# A nanobody against a Pseudomonas dehydrogenase domain-containing protein

A phenylalanine offers its ring from one strand of our target, a dehydrogenase (DH) domain-containing protein from Pseudomonas, possibly just one domain of it. All structures and effects here come from comparing computed models, not from measurement.

Target sequence: MTIESKDWYAQNNTMPGDQFFRVYGKVTVNHPGIEPVLVPYEGPQFLDLAMRLTLKLVEHEGIFPAVVCEKNVSFSAEALTQNVPFVEIRHEGKRLISMQVQQTC

Starting nanobody: QVQLQESGGGLVQPGGSLRLSCAASGLISSKAVMSWYRQAPGKERELVATTALGTPLAQYADSVKGRFTISRDNAKNTVSLQMNSLKPEDTAVYYCNLRYFSRTGEEEYWGQGTQVTVSS

Here is the predicted structure of the unmutated complex.
């Protein structure tokens, strides 16, 4: 199943006193009870200098209308100590999208 | 148009050394990533080493760590792969790869490959 997504960006901020690594995006889901979640990638290494995240779709219990909706998804962590050039989002073992990391300070 | 020019392949005995070079020409981002891949007959293409043009990062496949060294010359947009202590299992066609993001999206380019043969 191909997931529609858009408006991705990744930022590694190294300003003293305000250091973080963040990724944001928007993901289209089939109903409101589905929550997109970004987690660290735990599969085999690719060795291409990309930081990887896994997009999971978490189904919440309950009864939900069958309404396609767009949800924000984000990932936050401590700033990366190395200036990795790319972030890649994977879903169900496949590459969803890659993006350049914005290095800010 | 970006063009990749590879050189340095050849025939060498086990335990020998070779140095591959890949020169990128054309308009490219200073944040590009350059890689060496290899493909032995009947096998899938595999990543060997990667470096970034904009930062001093490098990664290596486990099978080549300690034997291969990737290096770069940012002024010439050139990446080299020093291959020491070569083994017969290093025999493959070696390909240069370049990736970066332009205003129109993700760009990827491949060289035509250079043969490395390690044989007695």
């Amino acid at each position: 199943m191909t997931i529609e997504s858009k408006d991705w960006y990744a930022q590694n901020n190294t300003m003293p006193g305000d250091q973080f690594f963040r990724v944001y995006g928007k993901v289209t889901v089939n109903h409101p009870g589905i929550e997109p979640v970004l987690v660290p990638y735990e599969g085999p290494q690719f060795l291409d200098l990309a930081m990887r995240l896994t997009l999971k779709l978490v189904e919440h219990e309950g009864i939900f209308p069958a309404v396609v909706c767009e949800k924000n998804v984000s990932f936050s962590a401590e700033a990366l100590t190395q200036n990795v050039p790319f972030v890649e989002i994977r879903h169900e073992g496949k590459r969803l999208i890659s993006m350049q990391v914005q290095q800010t300070c | 148009q970006v063009q990749l020019q590879e050189s340095g392949g050849g025939l060498v005995q086990p335990g020998g050394s070779l140095r591959l070079s890949c020169a990128a020409s054309g308009l490219i981002s200073s944040k590009a990533v350059m890689s060496w891949y290899r493909q032995a007959p009947g096998k899938e293409r595999e990543l060997v080493a990667t470096t970034a043009l904009g930062t001093p990062l490098a990664q290596y496949a486990d099978s080549v760590k300690g034997r291969f060294t990737i290096s770069r010359d940012n002024a010439k947009n050139t990446v080299s792969l020093q291959m020491n202590s070569l083994k017969p299992e290093d025999t493959a066609v070696y390909y240069c790869n370049l990736r970066y993001f332009s205003r129109t999206g993700e760009e990827e380019y491949w060289g035509q490959g250079t043969q490395v043969t390690v044989s007695s």

Numbering runs sequentially along each chain, without an antibody scheme. That ring is target F86, met by binder V33, R99 and F101. Binder R99 and E106 form salt bridges with target D48 and R95, respectively, while CDR2 lies along the target's L47–L49 loop. Each mutant is built from, and compared with, the current lead.

## The CDR2 edge and the patch around target F86

Problem: Does T55->N, in CDR2, weaken or strengthen predicted binding?

Solution: It weakens it. Threonine only grazes target N83, yet with asparagine the nanobody cannot be placed reliably. So faint a contact does not explain the loss.

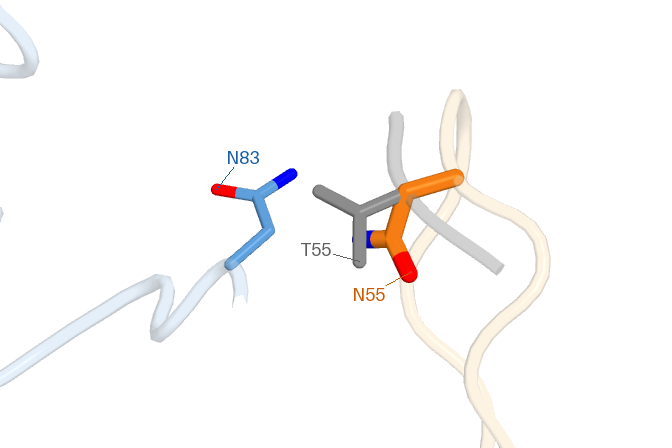
T55->N beside target N83, with the old side chain gray, the new one orange and the target blue. Each close-up shows one of several predicted models, with close polar atoms joined by dashes; the text follows the consensus of the predictions, so the two can differ.

Problem: How is modelled binding affected by V33->F, in CDR1?

Solution: Negatively. Valine nestles against target P85 and F86, whereas the mutant has no dependable placement. A ring may be too bulky for that space.

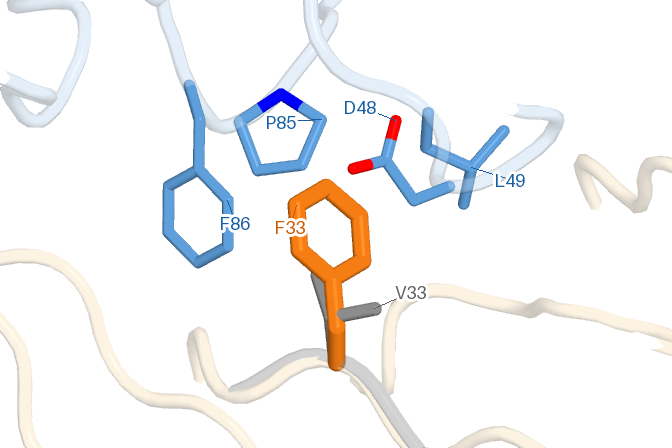
V33->F laid onto the earlier pose, with target D48, L49, P85 and F86.

Problem: Is predicted binding better after T50->Y, T51->V and A52->V in CDR2 plus F101->W in CDR3, or not?

Solution: No, it's worse. Binder T50 hydrogen-bonds to the backbone of target L47, binder T51 and A52 skim target L49, and binder F101 covers target F86 and S98 through Q100. The mutant's position is uncertain. Crowding is plausible, but no single swap can be blamed.

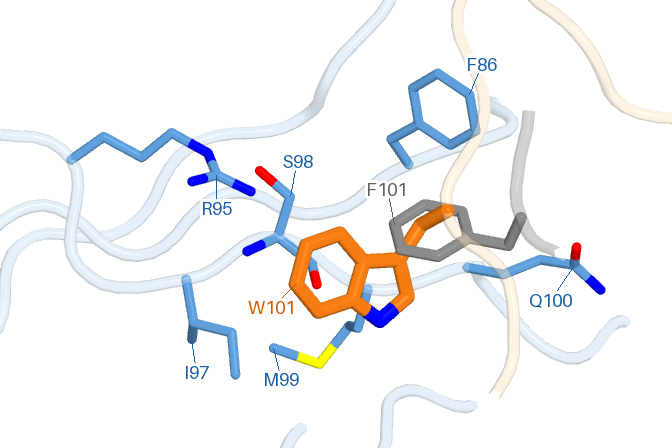
F101->W laid onto the earlier pose, with target F86, R95 and I97 through Q100.

## Around the target's D48 and L49 loop

Problem: Does R99->N, in CDR3, weaken or strengthen computed binding?

Solution: It weakens it. Arginine pairs with target D48 and leans on F86, while the mutant finds no convincing pose. Short, neutral asparagine probably lacks both the reach and the charge.

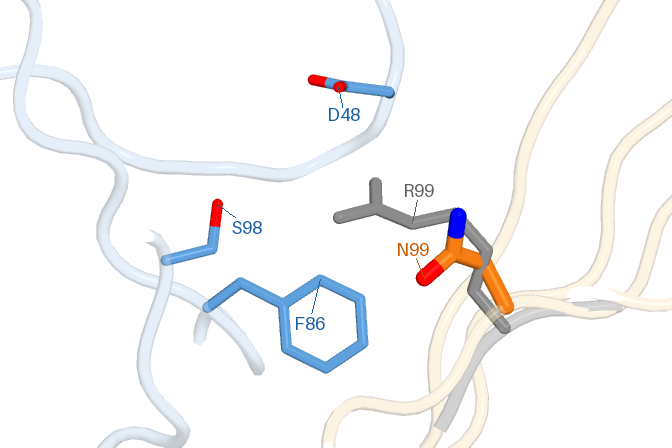
R99->N laid onto the earlier pose, with target D48, F86 and S98.

Problem: How is predicted binding affected by T55->K?

Solution: Negatively. A light touch on target N83 gives way to an uncertain complex. Since asparagine also loses, CDR2 may prefer threonine's compact, branched shape, though the contacts don't establish this.

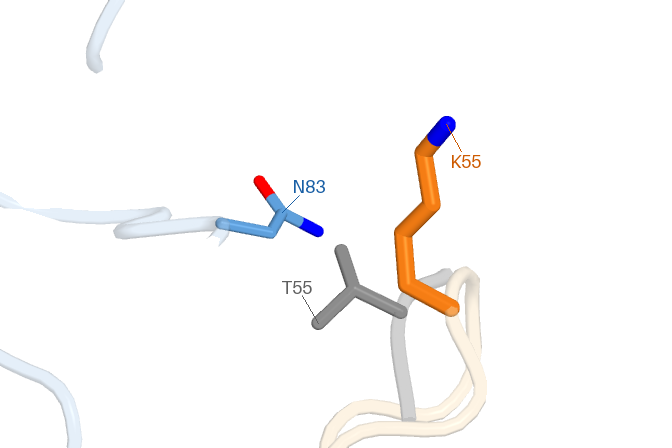
T55->K beside target N83.

Problem: Is modelled binding better after A52->V, T55->Q, R99->H and F101->L together, or not?

Solution: No, it's worse. The CDR2 swaps alter faint contacts with target L49 and N83; the CDR3 swaps remove the charged partner of target D48 and the ring against F86. No reliable pose emerges, and the effects cannot be separated.

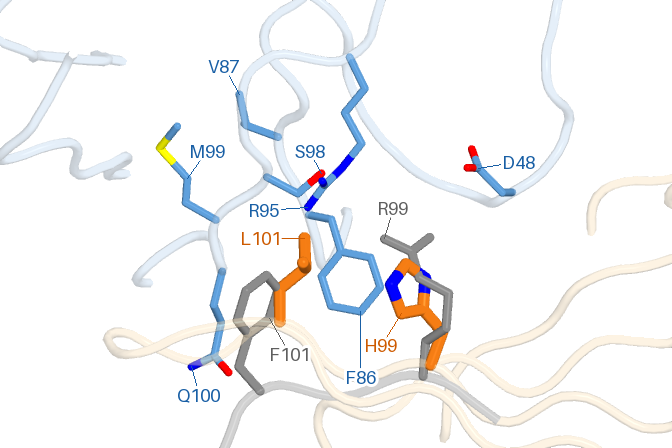
F101->L and R99->H laid onto the earlier pose, with target residues including D48, F86 and Q100.

Problem: Does R99->T weaken or strengthen expected binding?

Solution: It weakens it, leaving the placement in doubt. Like asparagine, threonine cannot offer target D48 a positive charge or F86 a long flank, which may explain both results. The starting design is still the current lead.

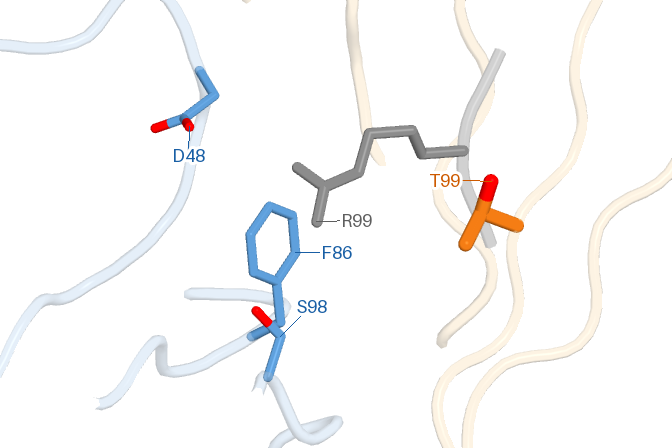
R99->T with target D48, F86 and S98.

Problem: How is predicted binding affected by A58->V, in CDR2?

Solution: Positively, and this mutant becomes the current lead. Either side chain only brushes target L49, and binder Q59 loses its hydrogen bonds to the backbone of target D48 and L49. The contacts don't account for the gain.

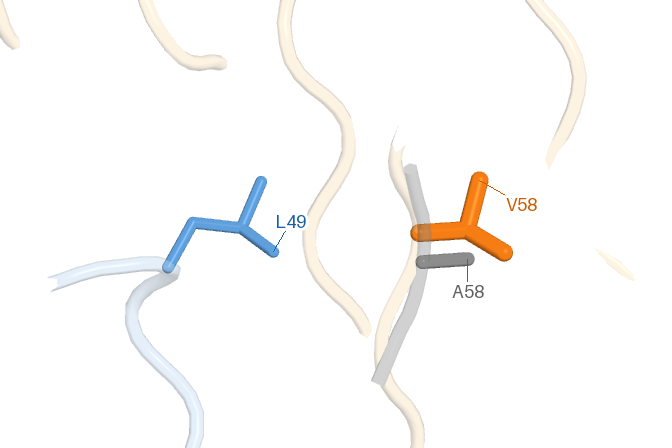
A58->V beside target L49.

## The strand around target Q100

Problem: Is computed binding better after K31->N, in CDR1, or not?

Solution: Not better; about the same, so the current lead keeps lysine. Lysine hardly meets target Q100, whereas asparagine rests against it and forms a hydrogen bond. That bond may only repay the cost of displacing water.

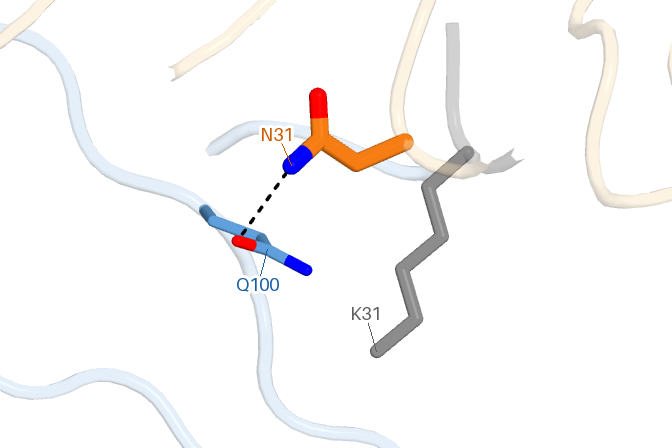
K31->N beside target Q100.

Problem: Does F101->Y weaken or strengthen predicted binding?

Solution: It strengthens it, and tyrosine enters the current lead. The ring still lies against target F86, S98 and M99, and its backbone now hydrogen-bonds to target Q100. Binder K31 gains hydrogen bonds to target Q100 and Q102. Meanwhile, binder T50 loses its packing against target D48, and binder R99 loses its salt bridge and its contact with F86. A shift toward the Q100 strand may outweigh those losses.

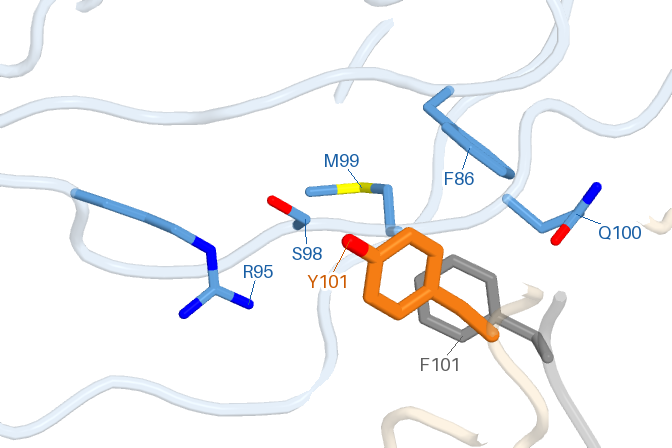
F101->Y with target F86, R95, S98, M99 and Q100.

Problem: How is modelled binding affected by K31->N combined with Y101->F, S102->Y and G105->T in CDR3?

Solution: Positively, and all four pass into the current lead. Binder N31 stays against target Q100 without lysine's hydrogen bonds, and binder F101 meets target F86, S98 and Q100. Binder Y102 just reaches Q100, where serine had no lasting contact; neither glycine nor threonine at 105 holds on to the target. Binder R99 recovers its salt bridge and F86 contact, and binder T50 returns to target D48. That recovery may help, but no swap earns the credit alone.

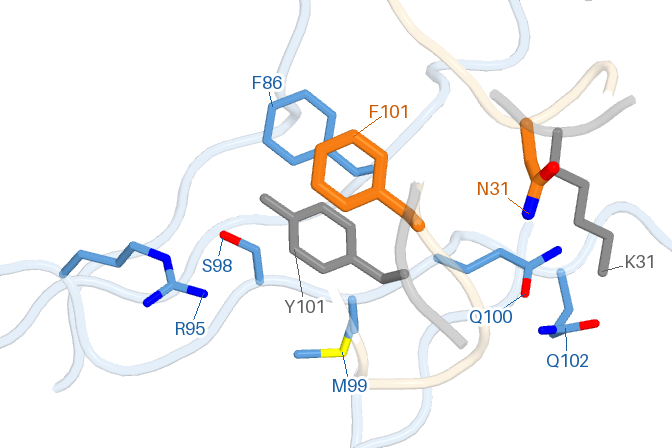
Y101->F and K31->N with target residues including F86, S98, Q100 and Q102.

Problem: Is predicted binding better after S30->G, in CDR1, or not?

Solution: Better, yes, and glycine joins the current lead. Serine has no persistent contact, and glycine merely grazes target Q100. However, binder N31 gains a hydrogen bond to the backbone of target V101, and binder Q59 settles against target L49. Glycine's backbone freedom may help the loop position N31.

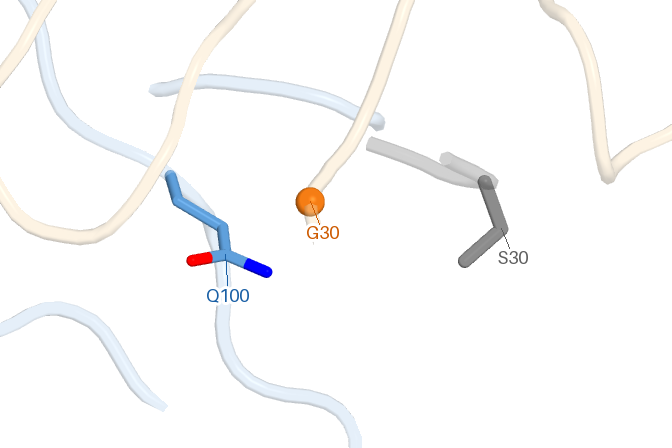
S30->G beside target Q100, with the old binder laid onto the new pose.

Problem: Does G30->Y weaken or strengthen computed binding?

Solution: It weakens it greatly. Tyrosine gives up glycine's touch on target Q100 and finds no steady partner. Binder N31 gains a hydrogen bond to Q100 but loses those to the backbone of target P85 and V101, along with its packing against P85. A bulky, less flexible residue seems to misplace its neighbour.

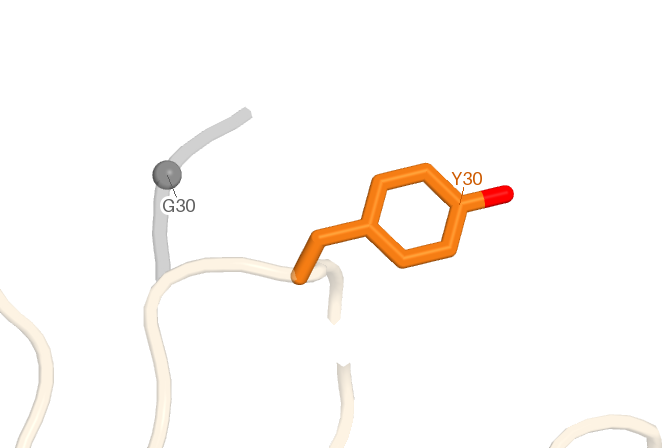
G30->Y with the old binder laid onto the new pose and no target residue near enough to draw.

## Side chains of CDR2 and CDR3

Problem: How is predicted binding affected by V58->A?

Solution: It isn't, really, and the current lead keeps valine. Both residues only skim target L49. Valine's earlier advantage apparently depends on the surrounding sequence.

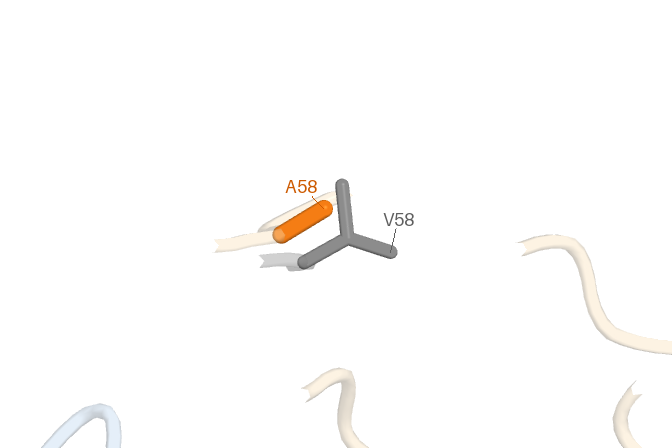
V58->A, with no target residue near enough to draw.

Problem: Is modelled binding better after E106->L, in CDR3, or not?

Solution: No, it's far worse. Glutamate's salt bridge with target R95 is traded for a nonpolar contact with F86. Binder L57 and F101 gain contacts with target N83 and M99, respectively, but binder R99 leaves F86, and binder N31 and R103 lose hydrogen bonds to the backbone of target V101 and Q100. The charge pair probably helps keep the loops aligned.

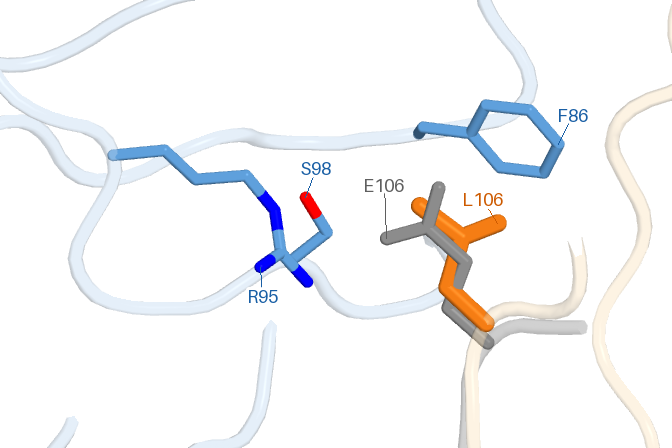
E106->L with target F86, R95 and S98.

Problem: Does F101->L, on its own, weaken or strengthen predicted binding?

Solution: It weakens it severely. Phenylalanine spans target F86, S98 and Q100; with leucine, no trustworthy pose remains. Both are hydrophobic, so the broad, flat ring is probably what matters.

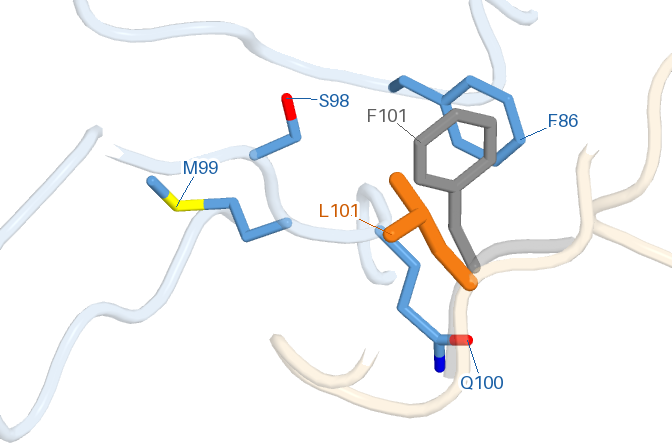
F101->L with target F86, S98, M99 and Q100.

## The whole interface

The best design carries S30->G, K31->N, A58->V, S102->Y and G105->T. It is predicted to bind far better than the start, with a confidently modelled interface.

Final nanobody: QVQLQESGGGLVQPGGSLRLSCAASGLISGNAVMSWYRQAPGKERELVATTALGTPLVQYADSVKGRFTISRDNAKNTVSLQMNSLKPEDTAVYYCNLRYFYRTTEEEYWGQGTQVTVSS

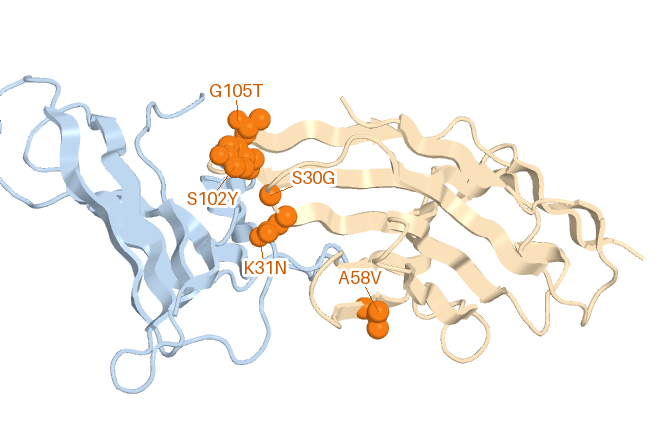
The final complex, with the target pale blue, the binder pale orange and side chains that differ from the start as orange spheres.

So what does this target want? The predictions favor an aromatic ring at binder 101 and a compact valine at 33, both against target F86. Phenylalanine and tyrosine each serve at 101, with tyrosine ahead in their only isolated comparison; tryptophan appears only in a losing combination.

They also favor complementary charges: binder E106 opposite target R95, and binder R99 near target D48, although one improved mutant does without the latter bridge. In CDR1 they prefer glycine at 30, apparently helping N31 reach the target's backbone. Binder T50, L57 and Q59 cover target L49, though none is tested alone.

The predictions argue against bulky rings at binder 30 and 33, asparagine or lysine at 55, short neutral residues at 99, and leucine in place of either the ring at 101 or the acid at 106.